A phenylalanine lies among the helices of this binding site, offering a broad nonpolar ring with an acidic aspartate right next door. It belongs to our target, the NIF system FeS cluster assembly NifU C-terminal domain-containing protein from Actinomycetota.

The target sequence: MGAPGDMRSRVENALNKVRPALKADGGDARVVECDEEKGKVSIEMLGACGGCPLSQLDFAYAIESLIRREVPEVRDIVAV

The starting design, a 76-residue minibinder: SPPSPRELRRYRRANRLNRHILPPATRRMIDAFLRANGMDPDAENDPGGGSPDDDLVALVQLIVAAKRHAAAVAAQ

Predicted starting complex, target first:
Amino acid sequence: MGAPGDMRSRVENALNKVRPALKADGGDARVVECDEEKGKVSIEMLGACGGCPLSQLDFAYAIESLIRREVPEVRDIVAV
Amino acid sequence: SPPSPRELRRYRRANRLNRHILPPATRRMIDAFLRANGMDPDAENDPGGGSPDDDLVALVQLIVAAKRHAAAVAAQ
Repeated sequence: MGAPGDMRSRVENALNKVRPALKADGGDARVVECDEEKGKVSIEMLGACGGCPLSQLDFAYAIESLIRREVPEVRDIVAV
Repeated sequence: SPPSPRELRRYRRANRLNRHILPPATRRMIDAFLRANGMDPDAENDPGGGSPDDDLVALVQLIVAAKRHAAAVAAQ
């Protein structure tokens, strides 16, 4: 399951597993910033998924857990 | 189109295994969606299946479906 490559690429691979679901409902998620030295990733929820405050928080927890499992070097994930 | 019974069972399993990471309001939204689709959120007899990664993917899919359901209810 672990993909070779830099941290940003590995985070993108993890997000790709859920993008079909997000896009089917008119949304998406994108990596805005990736700081490998700090292990920090900033993710933006787009479209329908980004418009509801509850949905934004809901997705952040689930997507955070997925990314942490797939990309263990990630320390901090922020929804922007 | 509505989720199949197999998809709903997969969603319910993912919810049961991972709901502790979700805020209470999210849990309530998911519970309402599952009940509206004839699924008891508290049922404990869904068989294990995929990897932990598959459960987290299913959880994201469930949140999307539950959000859409809540928005549809609010719009009536």

That ring is target Phe59, and the binder's third helix gathers Val60, Ile63, Val64 and Lys67 around it. From the second helix, binder Thr26 hydrogen-bonds to the neighboring target Asp58. Each round makes its swaps on the best design so far. All structures and binding effects here are model predictions, and experiments might show something different.

## Round 1: Early in the third helix

Basically, Asp53Glu/Val57Gly pushes predicted binding sharply downward. Binder Asp53 starts against target Arg69 and the like-charged Glu70, while binder Val57 touches target Lys17 and Val18. The variant cannot be placed reliably, so its contacts are unknown. Glutamate keeps the negative charge, and glycine removes a side chain and tends to destabilize helices, so either swap could be responsible. The starting design stays.

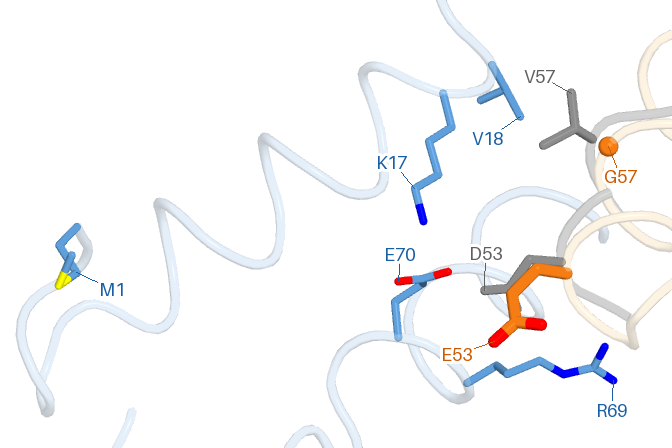
Asp53Glu/Val57Gly, with old side chains in gray, new ones in orange, and target residues including Lys17, Val18, Arg69 and Glu70 in blue. Dashes in these pictures mark polar contacts in a single prediction; the text counts only contacts that most of the models share.

## Round 2: Two aromatic rings

With Thr26Trp/Val64Tyr, the predicted complex is likely much looser than with the best design so far. Binder Thr26 had its hydrogen bond to target Asp58, and binder Val64 nestled against target Asp25 and Phe59. No dependable arrangement emerges afterward. Losing the threonine hydroxyl may hurt, as may crowding from either ring. Neither swap is kept.

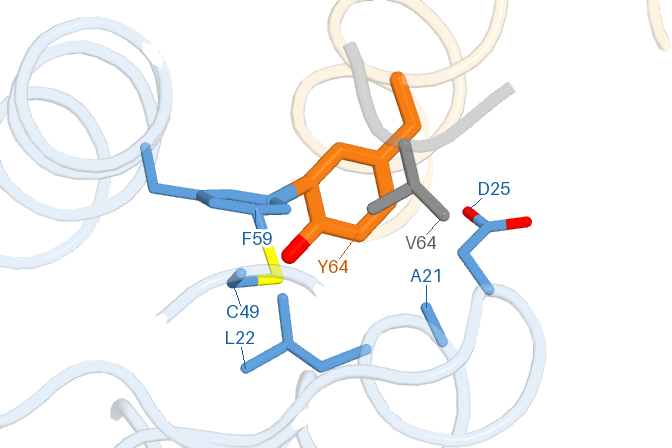
Val64Tyr with target Ala21, Leu22, Asp25 and Phe59.

## Round 3: Neighboring positive charges

The modeled complex suggests that Lys67Glu/Arg68Ala loosens binding compared with the best design so far. On the third helix, Glu67 keeps lysine's contact with target Phe59 and adds a hydrogen bond to target Ser55, but it brings negative charge close to target Asp25 and Asp58. Binder Arg68 only grazed target Ala24 and Asp25, and alanine makes no lasting contact. Making the binder more negative beside an acidic patch probably outweighs the new bond, and the pair is dropped.

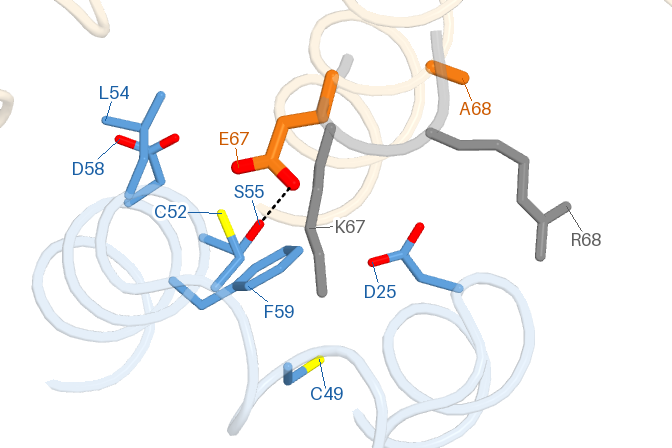
Lys67Glu/Arg68Ala with target Asp25, Ser55, Asp58 and Phe59.

## Round 4: Histidine and alanine

The model says Leu56His/Gln61Ala weakens the interface. Binder Leu56 lies against target Ser65, Leu66 and Arg69, whereas binder Gln61 just brushes target Ala21. A polar histidine may suit the leucine's spot poorly, but the variant's placement is uncertain and the two effects cannot be separated. The starting design remains.

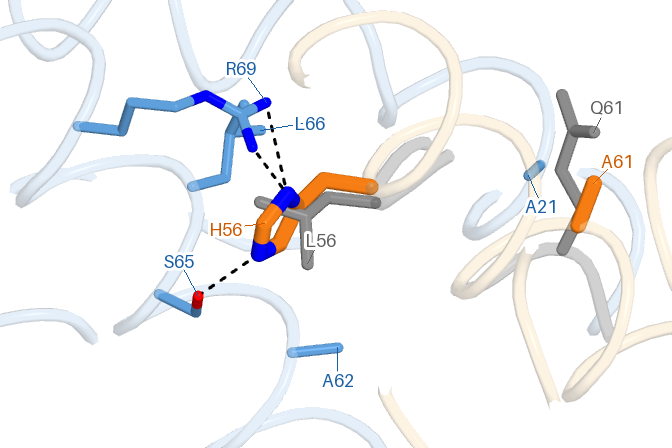
Leu56His/Gln61Ala with target Ala21, Ser65, Leu66 and Arg69.

## Round 5: Lysine on the first helix

Basically, Leu17Lys moves predicted binding almost nowhere. Neither leucine nor lysine at this binder position holds a steady contact with the target, which probably explains why trading a greasy side chain for a charged one matters so little. The swap is not carried forward.

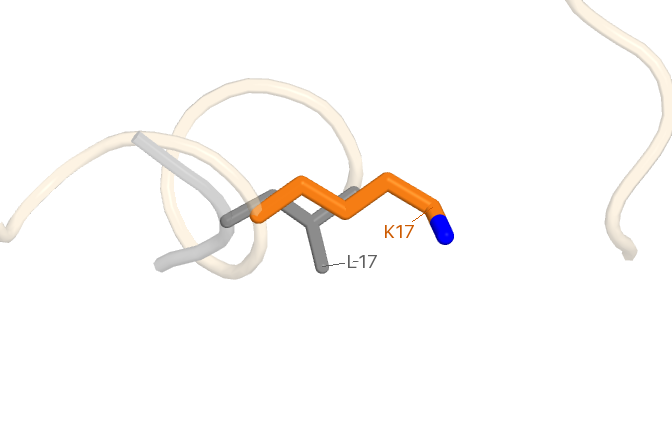
Leu17Lys, with no target residue near enough to draw.

## Round 6: Different nonpolar shapes

The binder bearing Leu56Phe/Ile63Met is predicted to form a looser complex than the best design so far. Both third-helix positions keep their partners: Phe56 still meets target Ser65, Leu66 and Arg69, and Met63 still meets target Asp58 and Phe59. The contacts alone don't explain the loss, though a flat ring or a more flexible chain may fit less neatly. Both swaps are set aside.

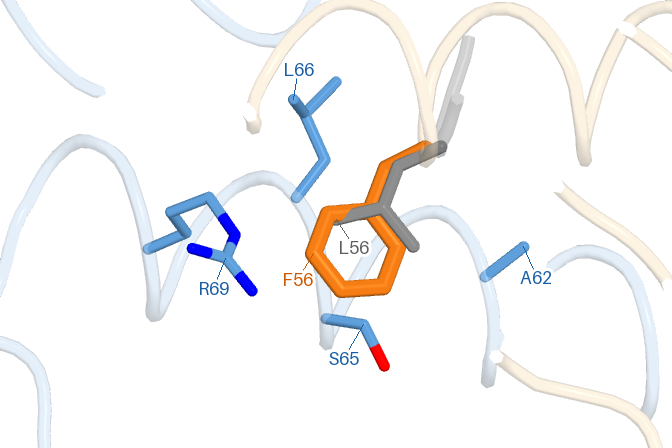
Leu56Phe with target Ala62, Ser65, Leu66 and Arg69.

## Round 7: Rings along the third helix

Modeling suggests that Leu59Phe/Arg68Trp loosens binding relative to the best design so far. Binder Leu59 rests on the small target Ala62, and binder Arg68 skims target Ala24 and Asp25. The model finds no convincing placement with both rings present. Phenylalanine may be too bulky to lie over the alanine, but the tryptophan could also contribute. Neither is adopted.

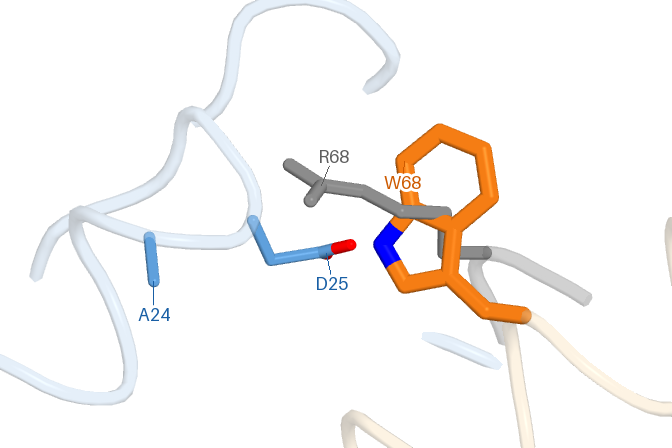
Arg68Trp with target Ala24 and Asp25.

## Round 8: An acid in a loop

The model says Ala43Asp leaves the interface essentially intact. This binder loop position has no persistent target partner before or after, so the added charge presumably has little to attract or repel there. We continue with the starting design.

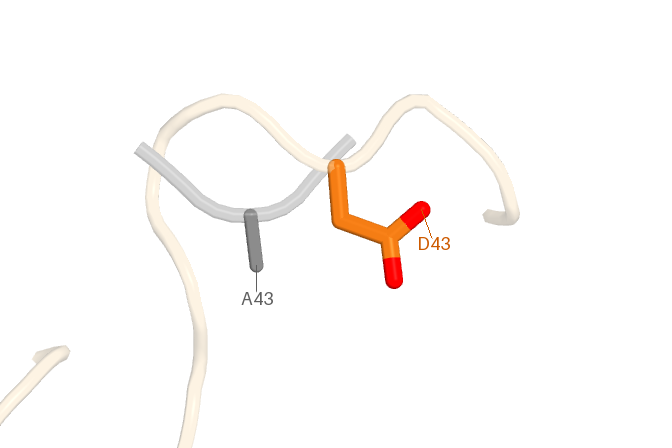
Ala43Asp, with no target residue within drawing range.

## Round 9: Phenylalanine on the second helix

Basically, Ala25Phe leaves predicted binding about where it was. Binder Ala25 hardly reaches target Leu54, while the new ring settles against target Leu57 and Asp58. The contacts don't reveal why this brings no gain, but it is a useful reminder that touching more of the target need not improve a design. Alanine stays.

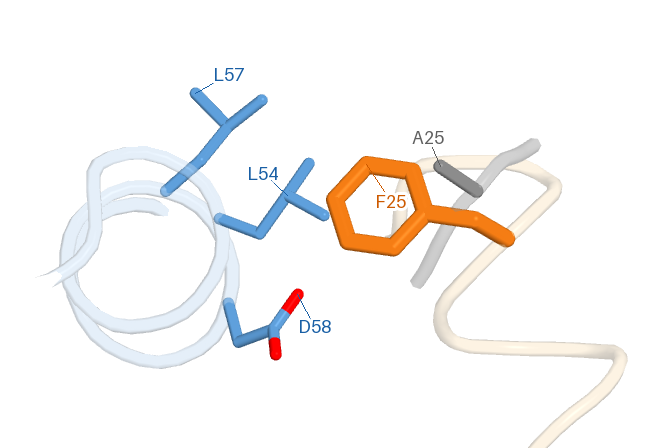
Ala25Phe with target Leu54, Leu57 and Asp58.

## Round 10: Moving a branch

The modeled complex with Ile21Leu is likely no different in strength from the best design so far. On the first helix, binder Ile21 makes only glancing contact with target Tyr61, Ala62 and Ser65, and leucine leans more fully on that tyrosine. Elsewhere, binder Lys67 gains a hydrogen bond to target Ser55, while binder Val57 loses touch with target Val18. These changes may cancel out, and the swap is not kept.

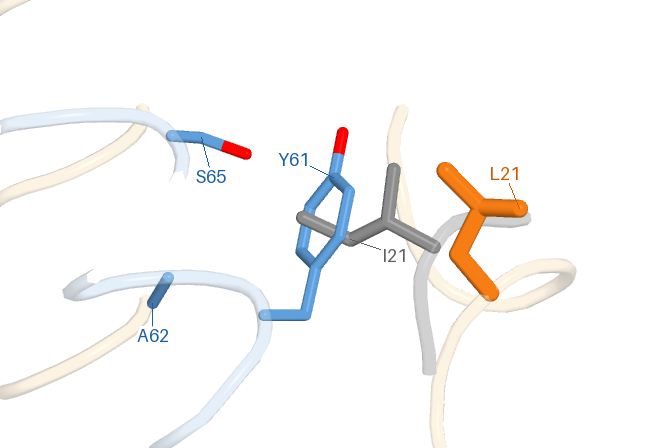
Ile21Leu with target Tyr61, Ala62 and Ser65.

## Round 11: Tyrosine and glutamine

The modeled complex suggests that Ile21Tyr/Lys67Gln greatly tightens binding compared with the best design so far. Binder Tyr21 sits against target Tyr61, which isoleucine only skimmed. Its neighbors join in: binder Asn18 and Leu22 now press on the same ring, and Asn18 also hydrogen-bonds to that residue.

On the third helix, Gln67 preserves the contact with target Phe59 and forms hydrogen bonds to target Ser55 and Asp58, a job suited to an amide that can both donate and accept them. Binder Val57 gives up its contact with target Lys17. The gain plausibly comes from the cluster around target Tyr61, the glutamine's bonds, or both. The two swaps go forward together in the new best design so far.

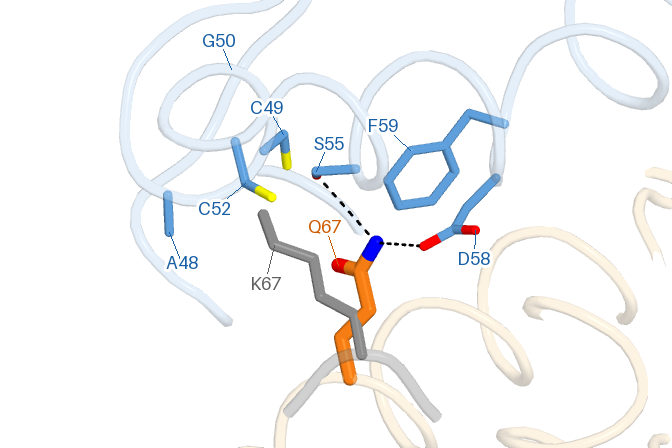
Lys67Gln with target residues including Ser55, Asp58 and Phe59.

## Round 12: Valine at position 21

The model says Tyr21Val severely weakens the interface. Where the binder's tyrosine lay against target Tyr61, the short valine scarcely reaches it. Because binder Gln67 is still present, this round shows that position 21 matters in its own right, probably through the reach and broad face of the ring. It does not tell us how much the glutamine contributes. Tyrosine is retained.

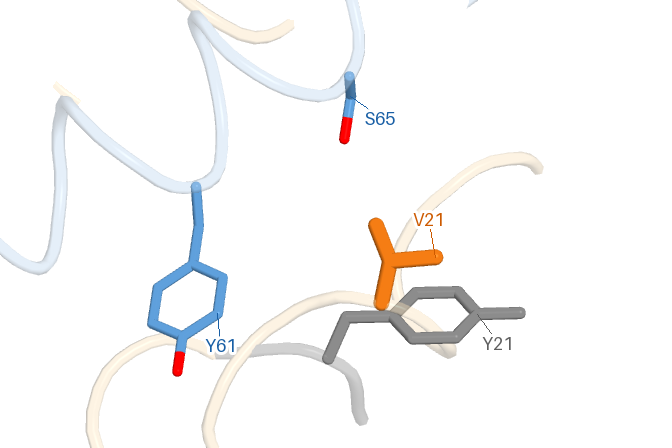
Tyr21Val with target Tyr61 and Ser65.

## Round 13: Alanine at position 26

Basically, Thr26Ala sends predicted binding steeply downward. Binder Thr26 both nestles against target Asp58 and hydrogen-bonds to it, while alanine has no hydroxyl and makes only faint contact. The tryptophan in round 2 also removed that hydroxyl, but this swap isolates the position. A compact hydrogen-bond donor seems well matched to the target's carboxylate, and threonine stays.

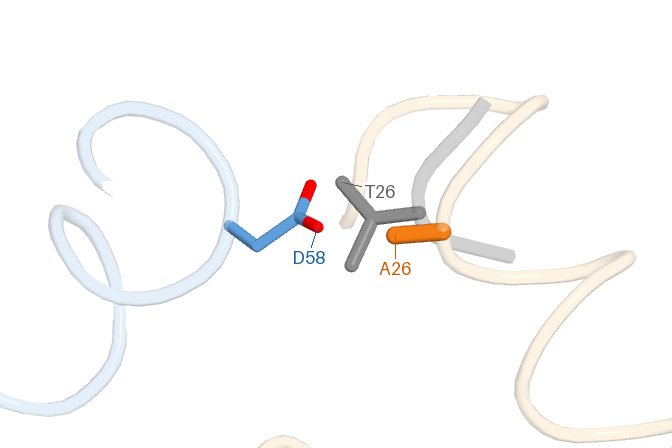
Thr26Ala with target Asp58.

## Round 14: One carbon shorter

With Leu59Val, the computed complex is likely far looser than with the best design so far. Binder Leu59 by now touches both target Tyr61 and Ala62. Valine holds on to neither, and the binder shifts position. Binder Asn18 and Tyr21 come off target Tyr61, with Asn18 hydrogen-bonding instead to target Arg69 and the Tyr21 backbone to target Ser65. Binder Pro23 moves against the vacated ring.

These new contacts apparently fail to compensate. Leucine seems to have the length needed to seat the third helix and keep the first helix on target Tyr61, so it stays.

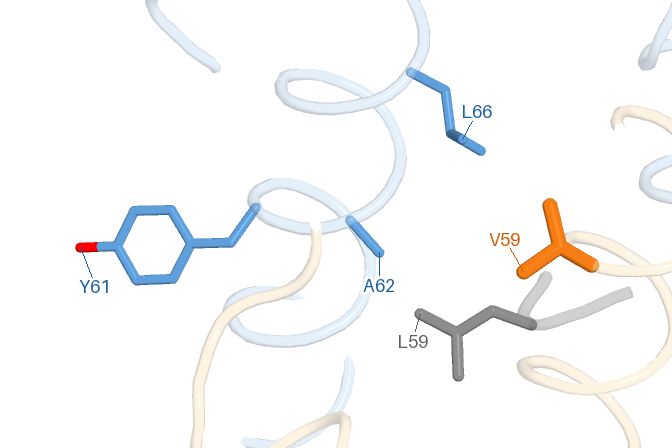
Leu59Val with target Tyr61, Ala62 and Leu66.

## Round 15: A charge reversal and a histidine

Modeling suggests that Asp53Lys/Gln61His greatly loosens binding versus the best design so far. In that design, binder Asp53 forms a salt bridge with target Lys17 and touches target Leu66, though it remains near the like-charged target Glu70. Binder Gln61 just grazes target Ala21.

The variant yields no trustworthy structure for the complex. Lysine might relieve the repulsion from target Glu70 only to create another with target Lys17, but the histidine cannot be ruled out. Both swaps are discarded.

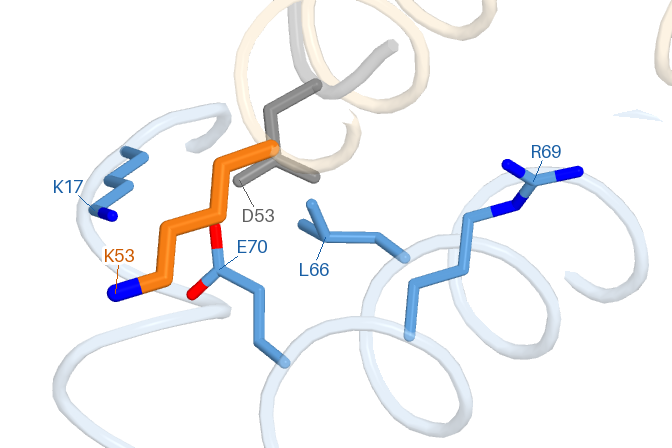
Asp53Lys with target Lys17, Leu66, Arg69 and Glu70.

## Round 16: One larger, one smaller

The model says Leu59Phe/Arg68Ala weakens the interface by a wide margin. Binder Leu59 was lying across target Tyr61 and Ala62, and binder Arg68 at this stage forms a salt bridge with target Asp25, which alanine cannot make. The variant's position on the target is unresolved. Both designs carrying phenylalanine at binder position 59 fare poorly, hinting at limited room, but both also remove the arginine. Leucine and arginine remain.

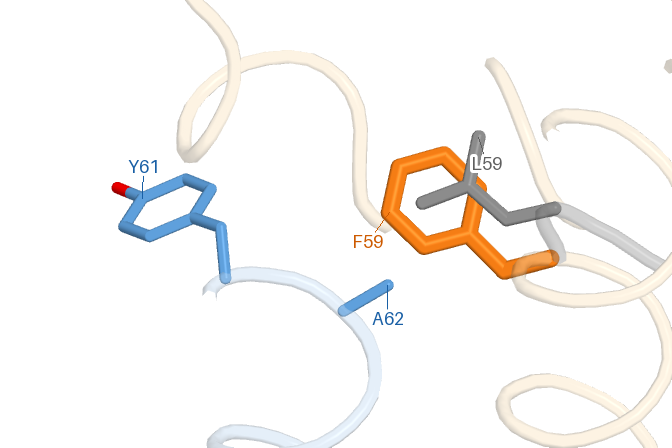
Leu59Phe with target Tyr61 and Ala62.

## Round 17: Threonine at position 53

Basically, Asp53Thr pushes predicted binding upward. The binder gives up aspartate's salt bridge to target Lys17 and its contact with target Leu66, but also sheds the repulsion from target Glu70. Threonine rests against both Lys17 and Glu70 and hydrogen-bonds to the glutamate. Between opposite charges, a small neutral hydroxyl may work best because it repels neither. The swap is kept.

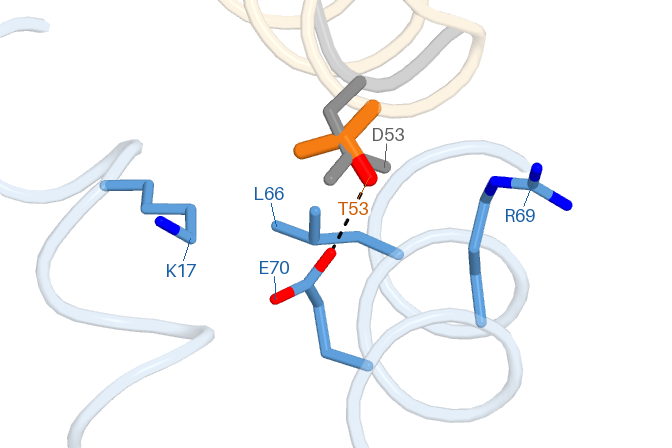
Asp53Thr with target Lys17, Leu66, Arg69 and Glu70.

## What this target wants

The best design overall carries Ile21Tyr/Asp53Thr/Lys67Gln. Its interface is modeled with confidence, and it is predicted to bind far better than the starting design.

Its sequence: SPPSPRELRRYRRANRLNRHYLPPATRRMIDAFLRANGMDPDAENDPGGGSPTDDLVALVQLIVAAQRHAAAVAAQ

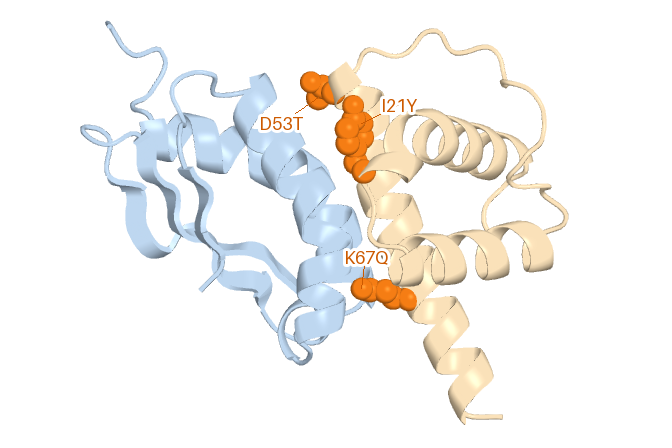
The whole final complex, with the target in pale blue, the binder in pale orange, and the side chains of Ile21Tyr/Asp53Thr/Lys67Gln as orange spheres.

The predictions favor a helix with a face of branched, nonpolar side chains. Binder Val60, Ile63 and Val64 surround target Phe59, while binder Leu56, Val57 and Leu59 cover target Leu66, Val18 and Ala62, respectively. Target Tyr61 offers a second anchor, best served here by tyrosine at binder position 21, alongside binder Asn18, Leu22 and Leu59.

Around this core, the predictions favor neutral hydrogen-bonding groups: binder Thr26 and Gln67 for target Asp58, and binder Thr53 for target Glu70. Single swaps support both threonines. The evidence is less direct for the glutamine, and for binder Arg68 with its salt bridge to target Asp25, since those positions change only in pairs.

The predictions argue against shortening binder positions 21 or 59 and against removing the hydroxyl at 26. More tentatively, the paired swaps warn against bulky rings or glycine on the nonpolar face, and against an acid at binder position 67. Between target Lys17 and Glu70, they favor avoiding a charge in favor of a small polar side chain.